# Design review: a minibinder for the ATP synthase epsilon chain

The target was the epsilon chain of ATP synthase from a Thermotogota bacterium. The site lay mainly on its beta strands and adjoining loops, where hydrophobic and charged residues mixed, with a helical segment nearby. The starting binder had 68 residues in three helices.

Target sequence: MTKFPVLVCTPTEIVFEGECELVGFKTLEGWMGVLARRAPFVGLLDIEEVKLQTEEGKSIHLLVDGGLIEADGERVTIVTSRVENPEKIDLHLAEQALKEAEKAVQEAQSEIEKARALAEFRRASARVKSLERRSRTRL

Starting binder: MTEEERKKIRKELRETIEKAMKLAKEEGDPDLFFDSILAFLEKLAKEYPSQSIKEAYEKFRKYIEERR

Predicted complex (target, then binder):
Amino acid sequence: MTKFPVLVCTPTEIVFEGECELVGFKTLEGWMGVLARRAPFVGLLDIEEVKLQTEEGKSIHLLVDGGLIEADGERVTIVTSRVENPEKIDLHLAEQALKEAEKAVQEAQSEIEKARALAEFRRASARVKSLERRSRTRL
Amino acid sequence: MTEEERKKIRKELRETIEKAMKLAKEEGDPDLFFDSILAFLEKLAKEYPSQSIKEAYEKFRKYIEERR
């Protein structure tokens, strides 16, 4: 398969810079994949795992906090506010954070508080979902 | 859009990201990172009018606002 350069960054670091055969990601419209020489596009990422396939049978998974993906036919760039390694997520802490986020949504008293609490809830939910995915696909 | 224009845009985007990261770190403000990239998209939409660039700008603006 043809490889192409991929950059994943946050405000503070370049999380990945290398070549991939495929980039898998989720937009608000569903799951998509990018291969070499794809027609240019720009899209909005959902809060979900991004798959970076570097070699056949080898993939890196990064949990992103939404963001922008730009594919120009020769390179893919992902810009996100936060990236987390799904393999390092602690189940007990993730479940506790989800409960606290649910409580914060219920207790929010202003539109600003509610919007922030919902964002945290979505992040916490994505972290738990990522852990559930890991449990099902241990192989 | 020509291949030369795409190559120029690619280079400018990478430079914008690197400058935005430096600025956000120096000022201690991650919003400056996203605002810098949004400004780049706005400039791009004016310089190379297309529906896809305009949609990217509007979607990214919304993404930033939801996280502010």
């Amino acid at each position: 398969m043809t490889k192409f350069p991929v950059l994943v960054c946050t405000p503070t670091e370049i999380v990945f810079e290398g070549e991939c055969e495929l980039v898998g990601f989720k937009t608000l419209e569903g799951w998509m994949g990018v291969l070499a020489r794809r027609a240019p596009f720009v899209g909005l990422l959902d809060i979900e795992e991004v798959k970076l396939q570097t070699e056949e049978g080898k993939s890196i998974h990064l949990l992103v906090d939404g963001g922008l993906i730009e594919a120009d036919g020769e390179r893919v760039t992902i810009v996100t506010s936060r990236v987390e390694n799904p393999e390092k997520i602690d189940l007990h802490l993730a479940e506790q954070a989800l409960k606290e986020a649910e409580k914060a949504v219920q207790e929010a008293q202003s539109e600003i508080e509610k919007a922030r609490a919902l964002a945290e809830f979505r992040r916490a939910s994505a972290r738990v979902k990522s852990l559930e995915r890991r449990s099902r696909t241990r192989l | 859009m020509t291949e030369e224009e795409r190559k120029k845009i690619r280079k400018e985007l990478r430079e914008t990201i690197e400058k935005a990261m430096k600025l956000a770190k120096e000022e201690g403000d991650p919003d400056l990172f996203f605002d810098s990239i949004l400004a780049f998209l706005e400039k791009l939409a004016k310089e190379y009018p297309s529906q896809s660039i305009k949609e990217a700008y509007e979607k990214f603006r919304k993404y930033i606002e939801e996280r502010r």

All structures and binding effects described here were computed, and none was measured. Each trial mutated the best design so far, the incumbent, and was compared with it.

## 1. F60W and R67Y

In binder helix 3, F60 rested on target L68, while R67 formed a salt bridge with target D65 and a hydrogen bond to its backbone. With these mutations in place, the binder was predicted to bind worse. It could not be placed reliably on the target. Crowding by tryptophan or loss of the charge pair could have been responsible.

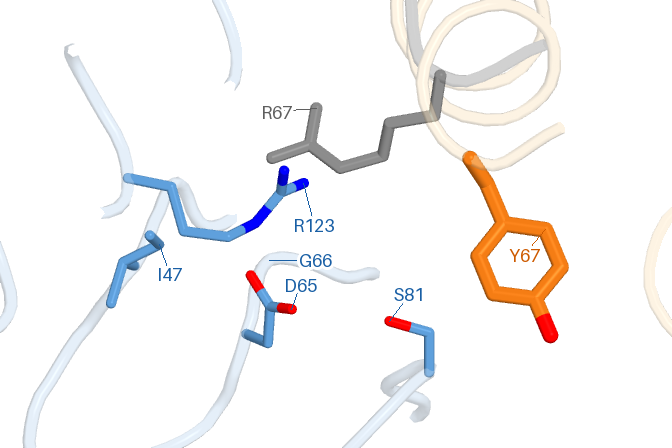
R67Y beside target D65, G66, S81 and R123, with the old side chain gray, the new one orange and target residues blue. Each close-up shows one of several predicted models, with close polar atoms joined by dashes; the text counts only contacts that most of the models share.

## 2. F33P

F33, in binder helix 2, lay against target T10, P11 and V79. The computed verdict on proline was detrimental, and no dependable binding mode emerged. Proline lacks both the aromatic ring and a backbone amide hydrogen, so it probably cost packing and helix stability together.

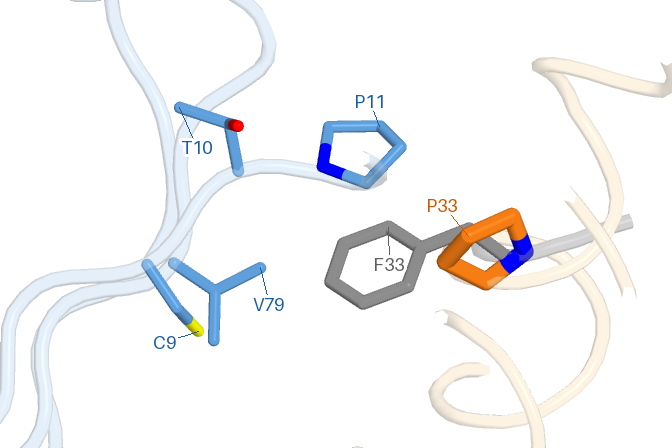
F33P laid onto the earlier design's pose, near target C9, T10, P11 and V79.

## 3. R6Y, M21F and I37R

In binder helix 1, R6 grazed target P40, and M21 contacted target P11, E13 and I14. I37 in helix 2 had no consistent partner. Against the incumbent, predicted binding was flat, and the mutations were dropped.

Y6 covered target A39 and P40, R37 paired with target E70, and F21 retained only target I14. Elsewhere, binder R10 lost its salt bridge to target D72, and binder R14 switched from target E17 to E74. Gains and losses may have cancelled.

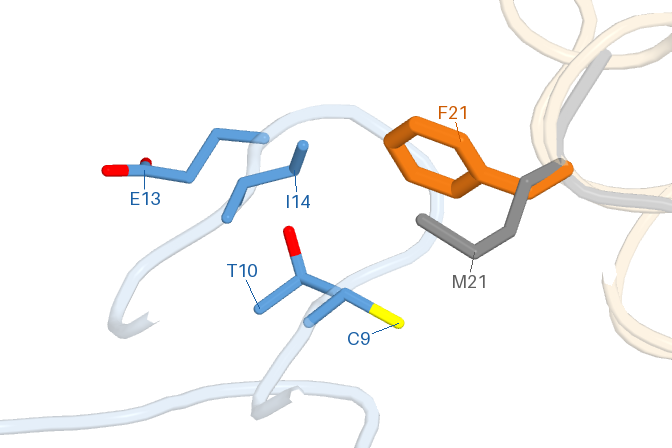
M21F near target C9, T10, E13 and I14, with the old binder laid onto the new pose.

## 4. R10Q

R10 in binder helix 1 formed salt bridges with target D72 and E74. The predicted binding call for glutamine was essentially no change, so arginine stayed. Q10 hydrogen-bonded to target E70 and touched target D72 and R75, while binder L41 reached target L68. These contacts may have made up for the missing charge.

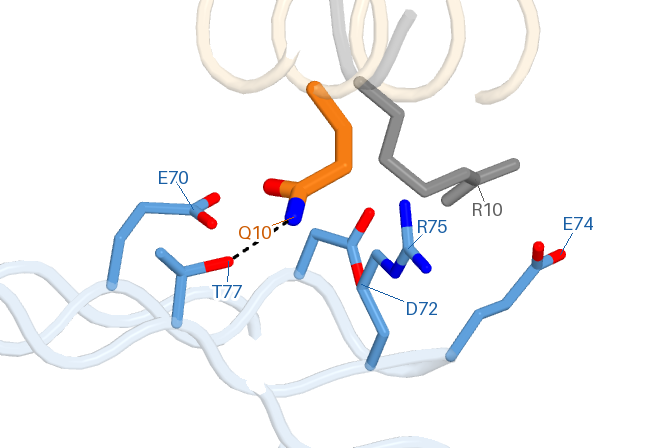
R10Q among target E70, D72, E74, R75 and T77.

## 5. S52M

S52 in binder helix 3 made no lasting contact with the target. Under S52M, predicted affinity went up, and the variant became the incumbent. Methionine settled against target F41 and V42. Its longer, flexible, nonpolar side chain probably covered a hydrophobic patch that serine could not reach.

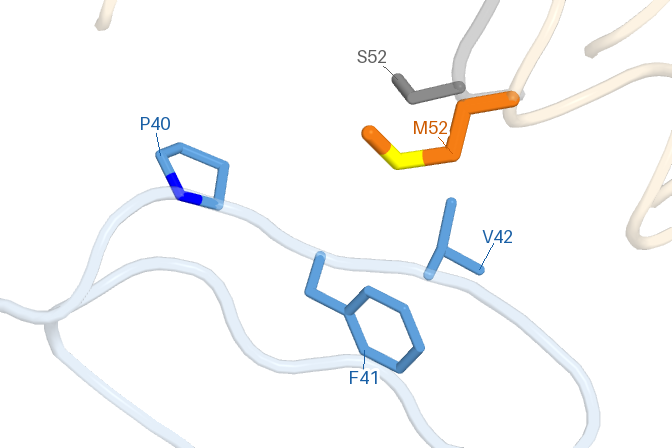
S52M beside target P40, F41 and V42.

## 6. P30W

P30, near the start of binder helix 2, sat against P11 in a target loop. With tryptophan there, the binder was expected to bind far worse. The modelled complex was too uncertain to supply contacts. A bulky indole may not have fitted against the loop, and proline may also have helped shape the start of the helix.

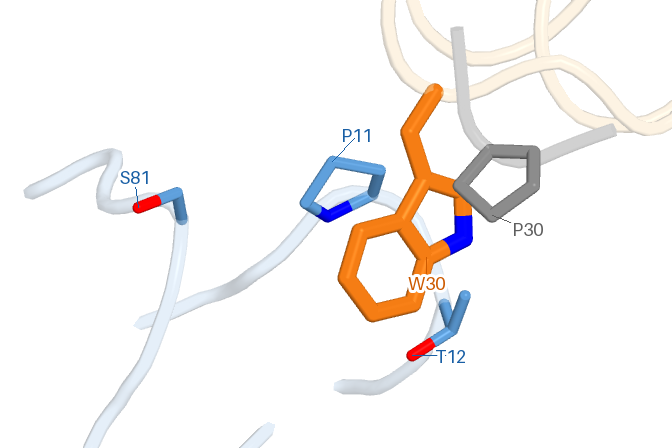
P30W near target P11, T12 and S81.

## 7. R10N and R14I

In binder helix 1, R10 paired with target D72 and E74, while R14 paired with target E17 close to the positive target R75. The computed verdict was strongly detrimental, with no trustworthy placement of the binder. Since glutamine had been tolerated at position 10, suspicion fell on R14I or on removing both charges at once, although asparagine's shorter reach could also have mattered.

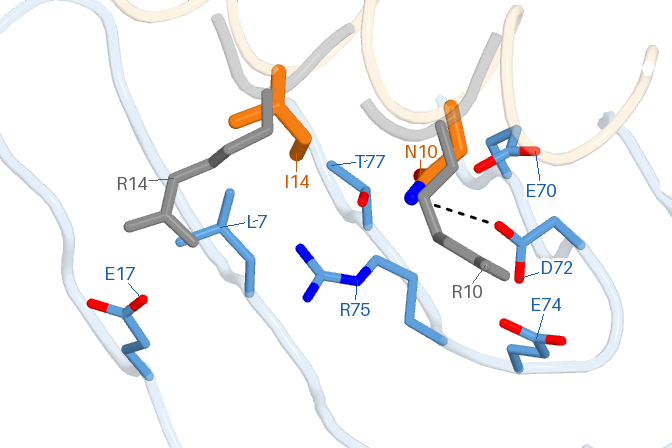
R10N and R14I near target L7, E17, D72, E74 and R75.

## 8. K59Q

K59 in binder helix 3 leaned on target L44. Compared with the incumbent, glutamine was strongly positive for predicted binding and was carried forward.

Q59 kept target L44 and added target L28. Binder I37 left target V79, and binder E55 came near the like-charged target E29. A neutral amide is generally cheaper to bury beside leucines than a lysine charge, which may explain a gain larger than the contact changes suggested.

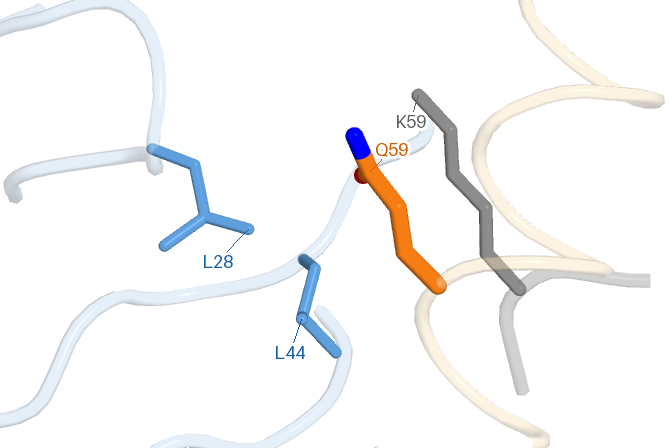
K59Q beside target L28 and L44.

## 9. F34Y and E66M

F34 in binder helix 2 contacted target P11, T80 and S81, while E66 in helix 3 only brushed target A119 and R122. The predicted binding call was a large loss.

Y34 no longer reached target T80, M66 made marginal contact with target A115 and A119, and binder F60 lost target L44. The added hydroxyl may have fitted poorly, or the glutamate's charge may have been useful near target R122. These small shifts did not clearly explain so large a drop.

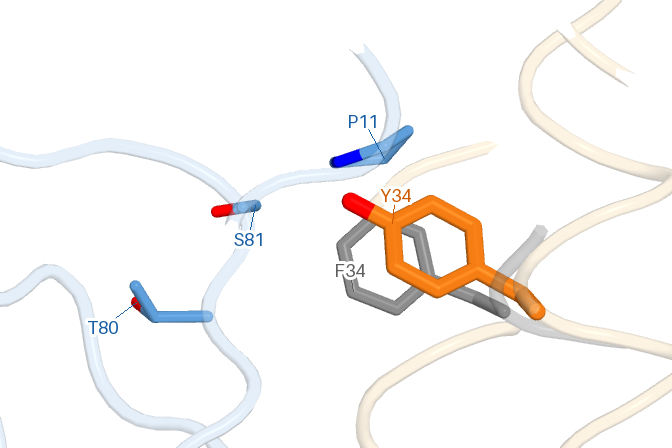
F34Y beside target P11, T80 and S81.

## 10. R6W and K8R

In the incumbent's first helix, R6 rested on target P40, and K8 had no stable target contact. Under these mutations, modelled affinity rose, and both were kept. W6 spanned target P40 and V42, while R8 remained without a partner. An indole covering nonpolar surface was the likelier source of the gain, though neither mutation was tested alone.

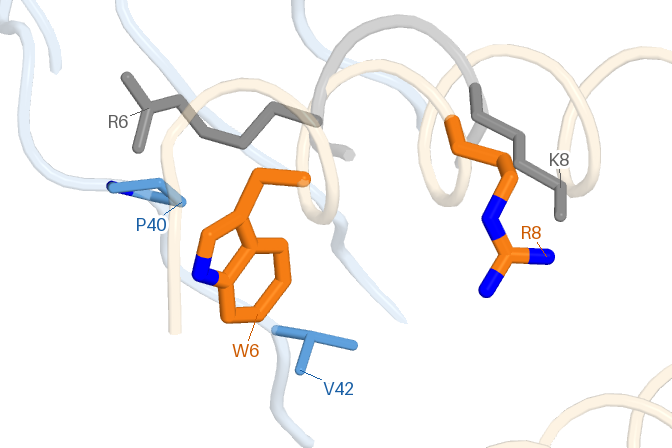
R6W and K8R, shown with target P40 and V42.

## 11. L41F and E65N

L41 in binder helix 2 touched target L68. E65 in helix 3 lay against target I112 and held target R116 through a salt bridge and a backbone hydrogen bond. With both replaced, the binder was predicted to bind worse.

The new phenylalanine reached target V42 as well as L68, but N65 disengaged and binder F60 lost target L44. The larger ring may have disturbed nearby packing, and separation from the target helix may have contributed.

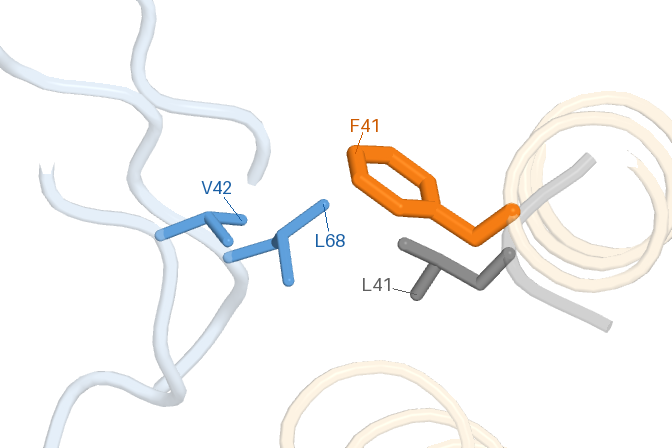
Binder L41F beside target V42 and L68.

## 12. L13Y, F34M and E65R

L13 in binder helix 1 contacted target E70 and T77. F34 met target P11, T80 and S81, and E65 engaged target I112 and R116. The mutations were computed to be inconsequential overall and were not kept.

Y13 retained leucine's partners, M34 added target V79, and R65 held target I112 but lost R116. The salt bridge at position 65 therefore seemed dispensable, unless the other mutations compensated for it.

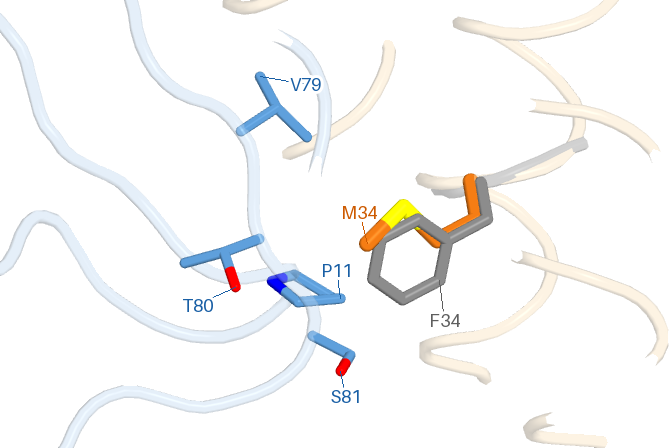
F34M beside target P11, V79, T80 and S81.

## 13. E55K

E55 in binder helix 3 sat near target E29, another negative charge. Relative to the incumbent, the charge reversal left computed binding flat, and glutamate stayed. K55 did form a salt bridge with target E29. The cost of displacing water and ordering a flexible lysine may have offset the attraction.

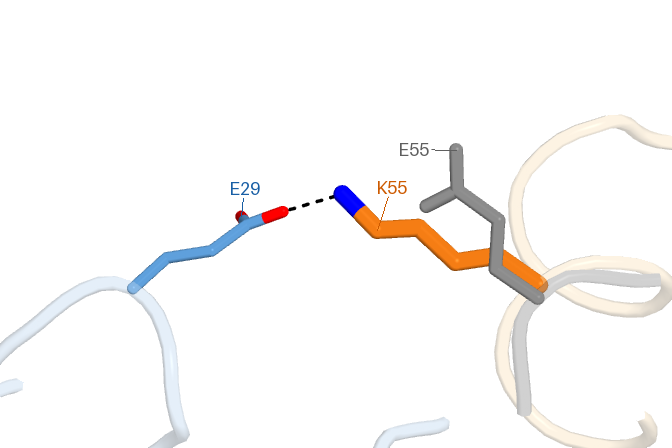
E55K beside target E29.

## 14. M52D, Y63W and E65K

All three positions lay in binder helix 3. M52 covered target F41 and V42, and E65 engaged target I112 and R116. Y63 lay across target L44, D65, G66 and G67, hydrogen-bonding to the backbone of target D65 and the backbone and side chain of target S81. The modelled binding call was a large loss.

D52 scarcely reached target V42, and K65 had no steady partner. W63 stayed on the surface but lost the hydrogen bonds to target S81. Placing a carboxylate at a hydrophobic patch and removing the tyrosine hydroxyl were both plausible costs, though the three effects could not be separated.

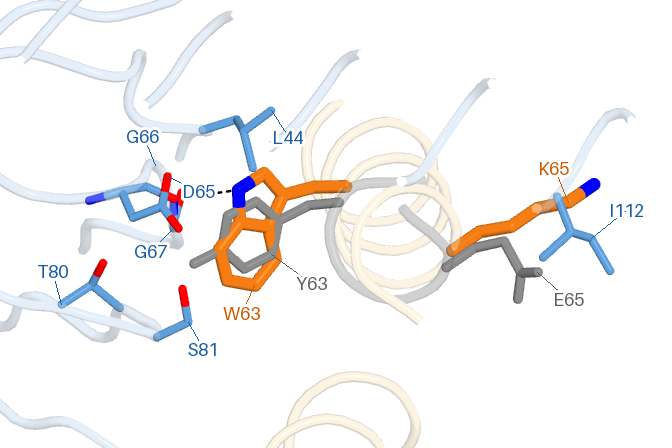
Y63W and E65K near target L44, D65, G66, G67, S81 and I112.

## 15. E27K, D31N and F34N

Binder E27 in helix 1 and D31 in helix 2 had no persistent target contacts, while F34 contacted target P11, T80 and S81. Under these mutations, predicted affinity went up, and all three entered the incumbent.

K27 and N31 found no partners, and N34 only skimmed target P11 and S81. Binder F33 lost target T10, and binder R67 approached the like-charged target R82. The contacts did not explain the gain. A more positive binder may have suited the site's acidic residues.

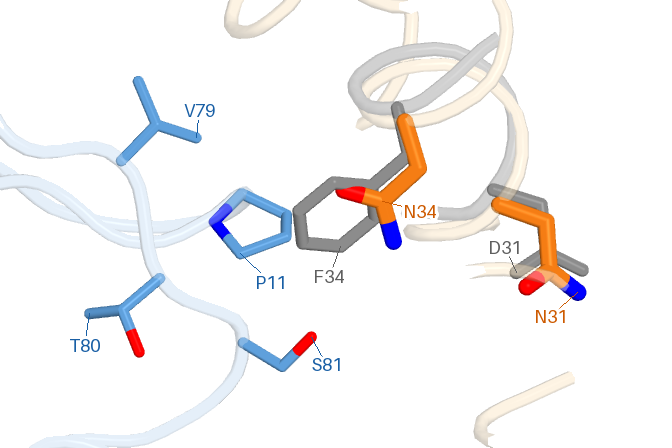
F34N and D31N near target P11, V79, T80 and S81.

## 16. R14Y and Y63F

Binder R14 touched target L7 and paired with target E17, while binder Y63 hydrogen-bonded to target D65 and S81. With both mutations in place, the binder was expected to bind far worse.

Y14 moved to target R75 and T77, giving up the salt bridge. F63 still lay on target L44, D65 and G66 but made no hydrogen bonds, and binder E65 slipped from target I112. The missing polar interactions probably mattered, although either mutation could have dominated.

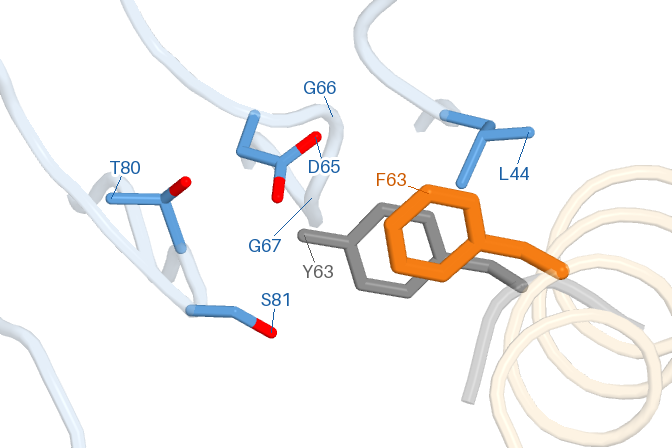
Y63F beside target L44, D65, G66, G67, T80 and S81.

## 17. I17Y

I17 in binder helix 1 nestled against C9 and V79 on the target's strands. The computed verdict on tyrosine was strongly detrimental, and the binder's position became uncertain. A long ring with a polar tip probably could not fit a nonpolar space suited to isoleucine.

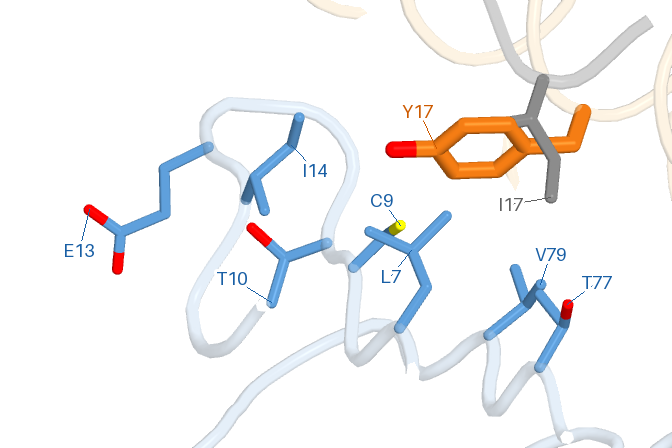
I17Y among target L7, C9, I14, T77 and V79.

## 18. L13E, R67L and R68Q

Binder L13 contacted target E70 and T77, R67 paired with target D65, and the binder's terminal R68 lightly touched target R116. Against the incumbent, the result was strongly negative for predicted binding.

E13 kept target T77 but brought a negative charge beside target E70. L67 lost the salt bridge and only grazed target S81. Q68 gained a backbone hydrogen bond to target R116 as binder E65 lost its own. Repulsion at position 13 and the missing charge pair at 67 were the likeliest causes.

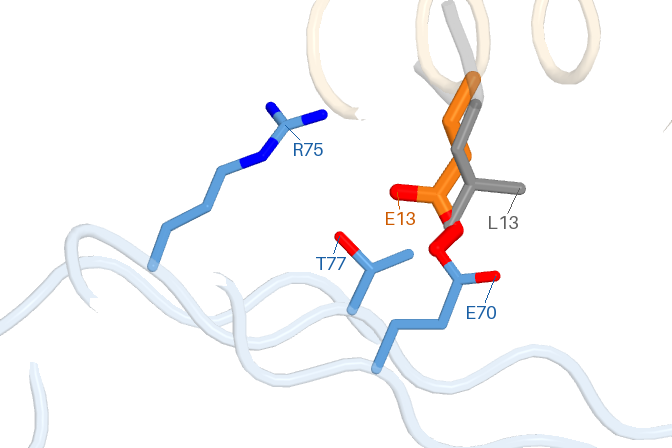
L13E beside target E70, R75 and T77.

## The final design

The best design came from trial 15 and carried R6W, K8R, E27K, D31N, F34N, S52M and K59Q. It was predicted to bind far better than the start, with a confidently modelled interface.

Final binder: MTEEEWKRIRKELRETIEKAMKLAKEKGDPNLFNDSILAFLEKLAKEYPSQMIKEAYEQFRKYIEERR

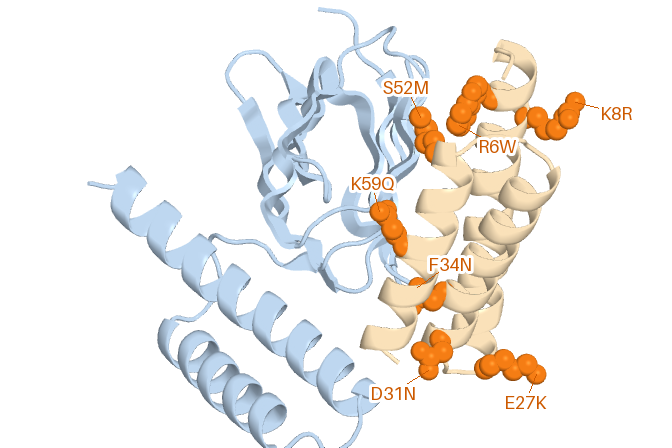
The final complex, with the target pale blue, the binder pale orange and side chains that differ from the start as orange spheres.

## What this target wants from a binder

The predictions favored uncharged side chains over the target's hydrophobic surface. The clearest evidence was for binder M52 against target F41 and V42, and binder Q59 beside target L44. Binder W6 over target P40 and V42 fitted the same pattern, though it arrived with K8R.

Around target C9, P11 and V79, the predictions favored keeping the binder's compact I17 and P30 and its aromatic F33. Large rings at 17 or 30 and proline at 33 were the changes to avoid. Position 34 did not need an aromatic residue.

Evidence from combined mutations favored a tyrosine at binder position 63 for hydrogen bonds to target D65 and S81, and arginines at 14 and 67 opposite target E17 and D65. Every variant that replaced one of these fared worse, as did those with acids at binder positions 13 or 52. Salt bridges were not uniformly valuable, however: removing them with R10Q or adding one with E55K left predicted binding about the same.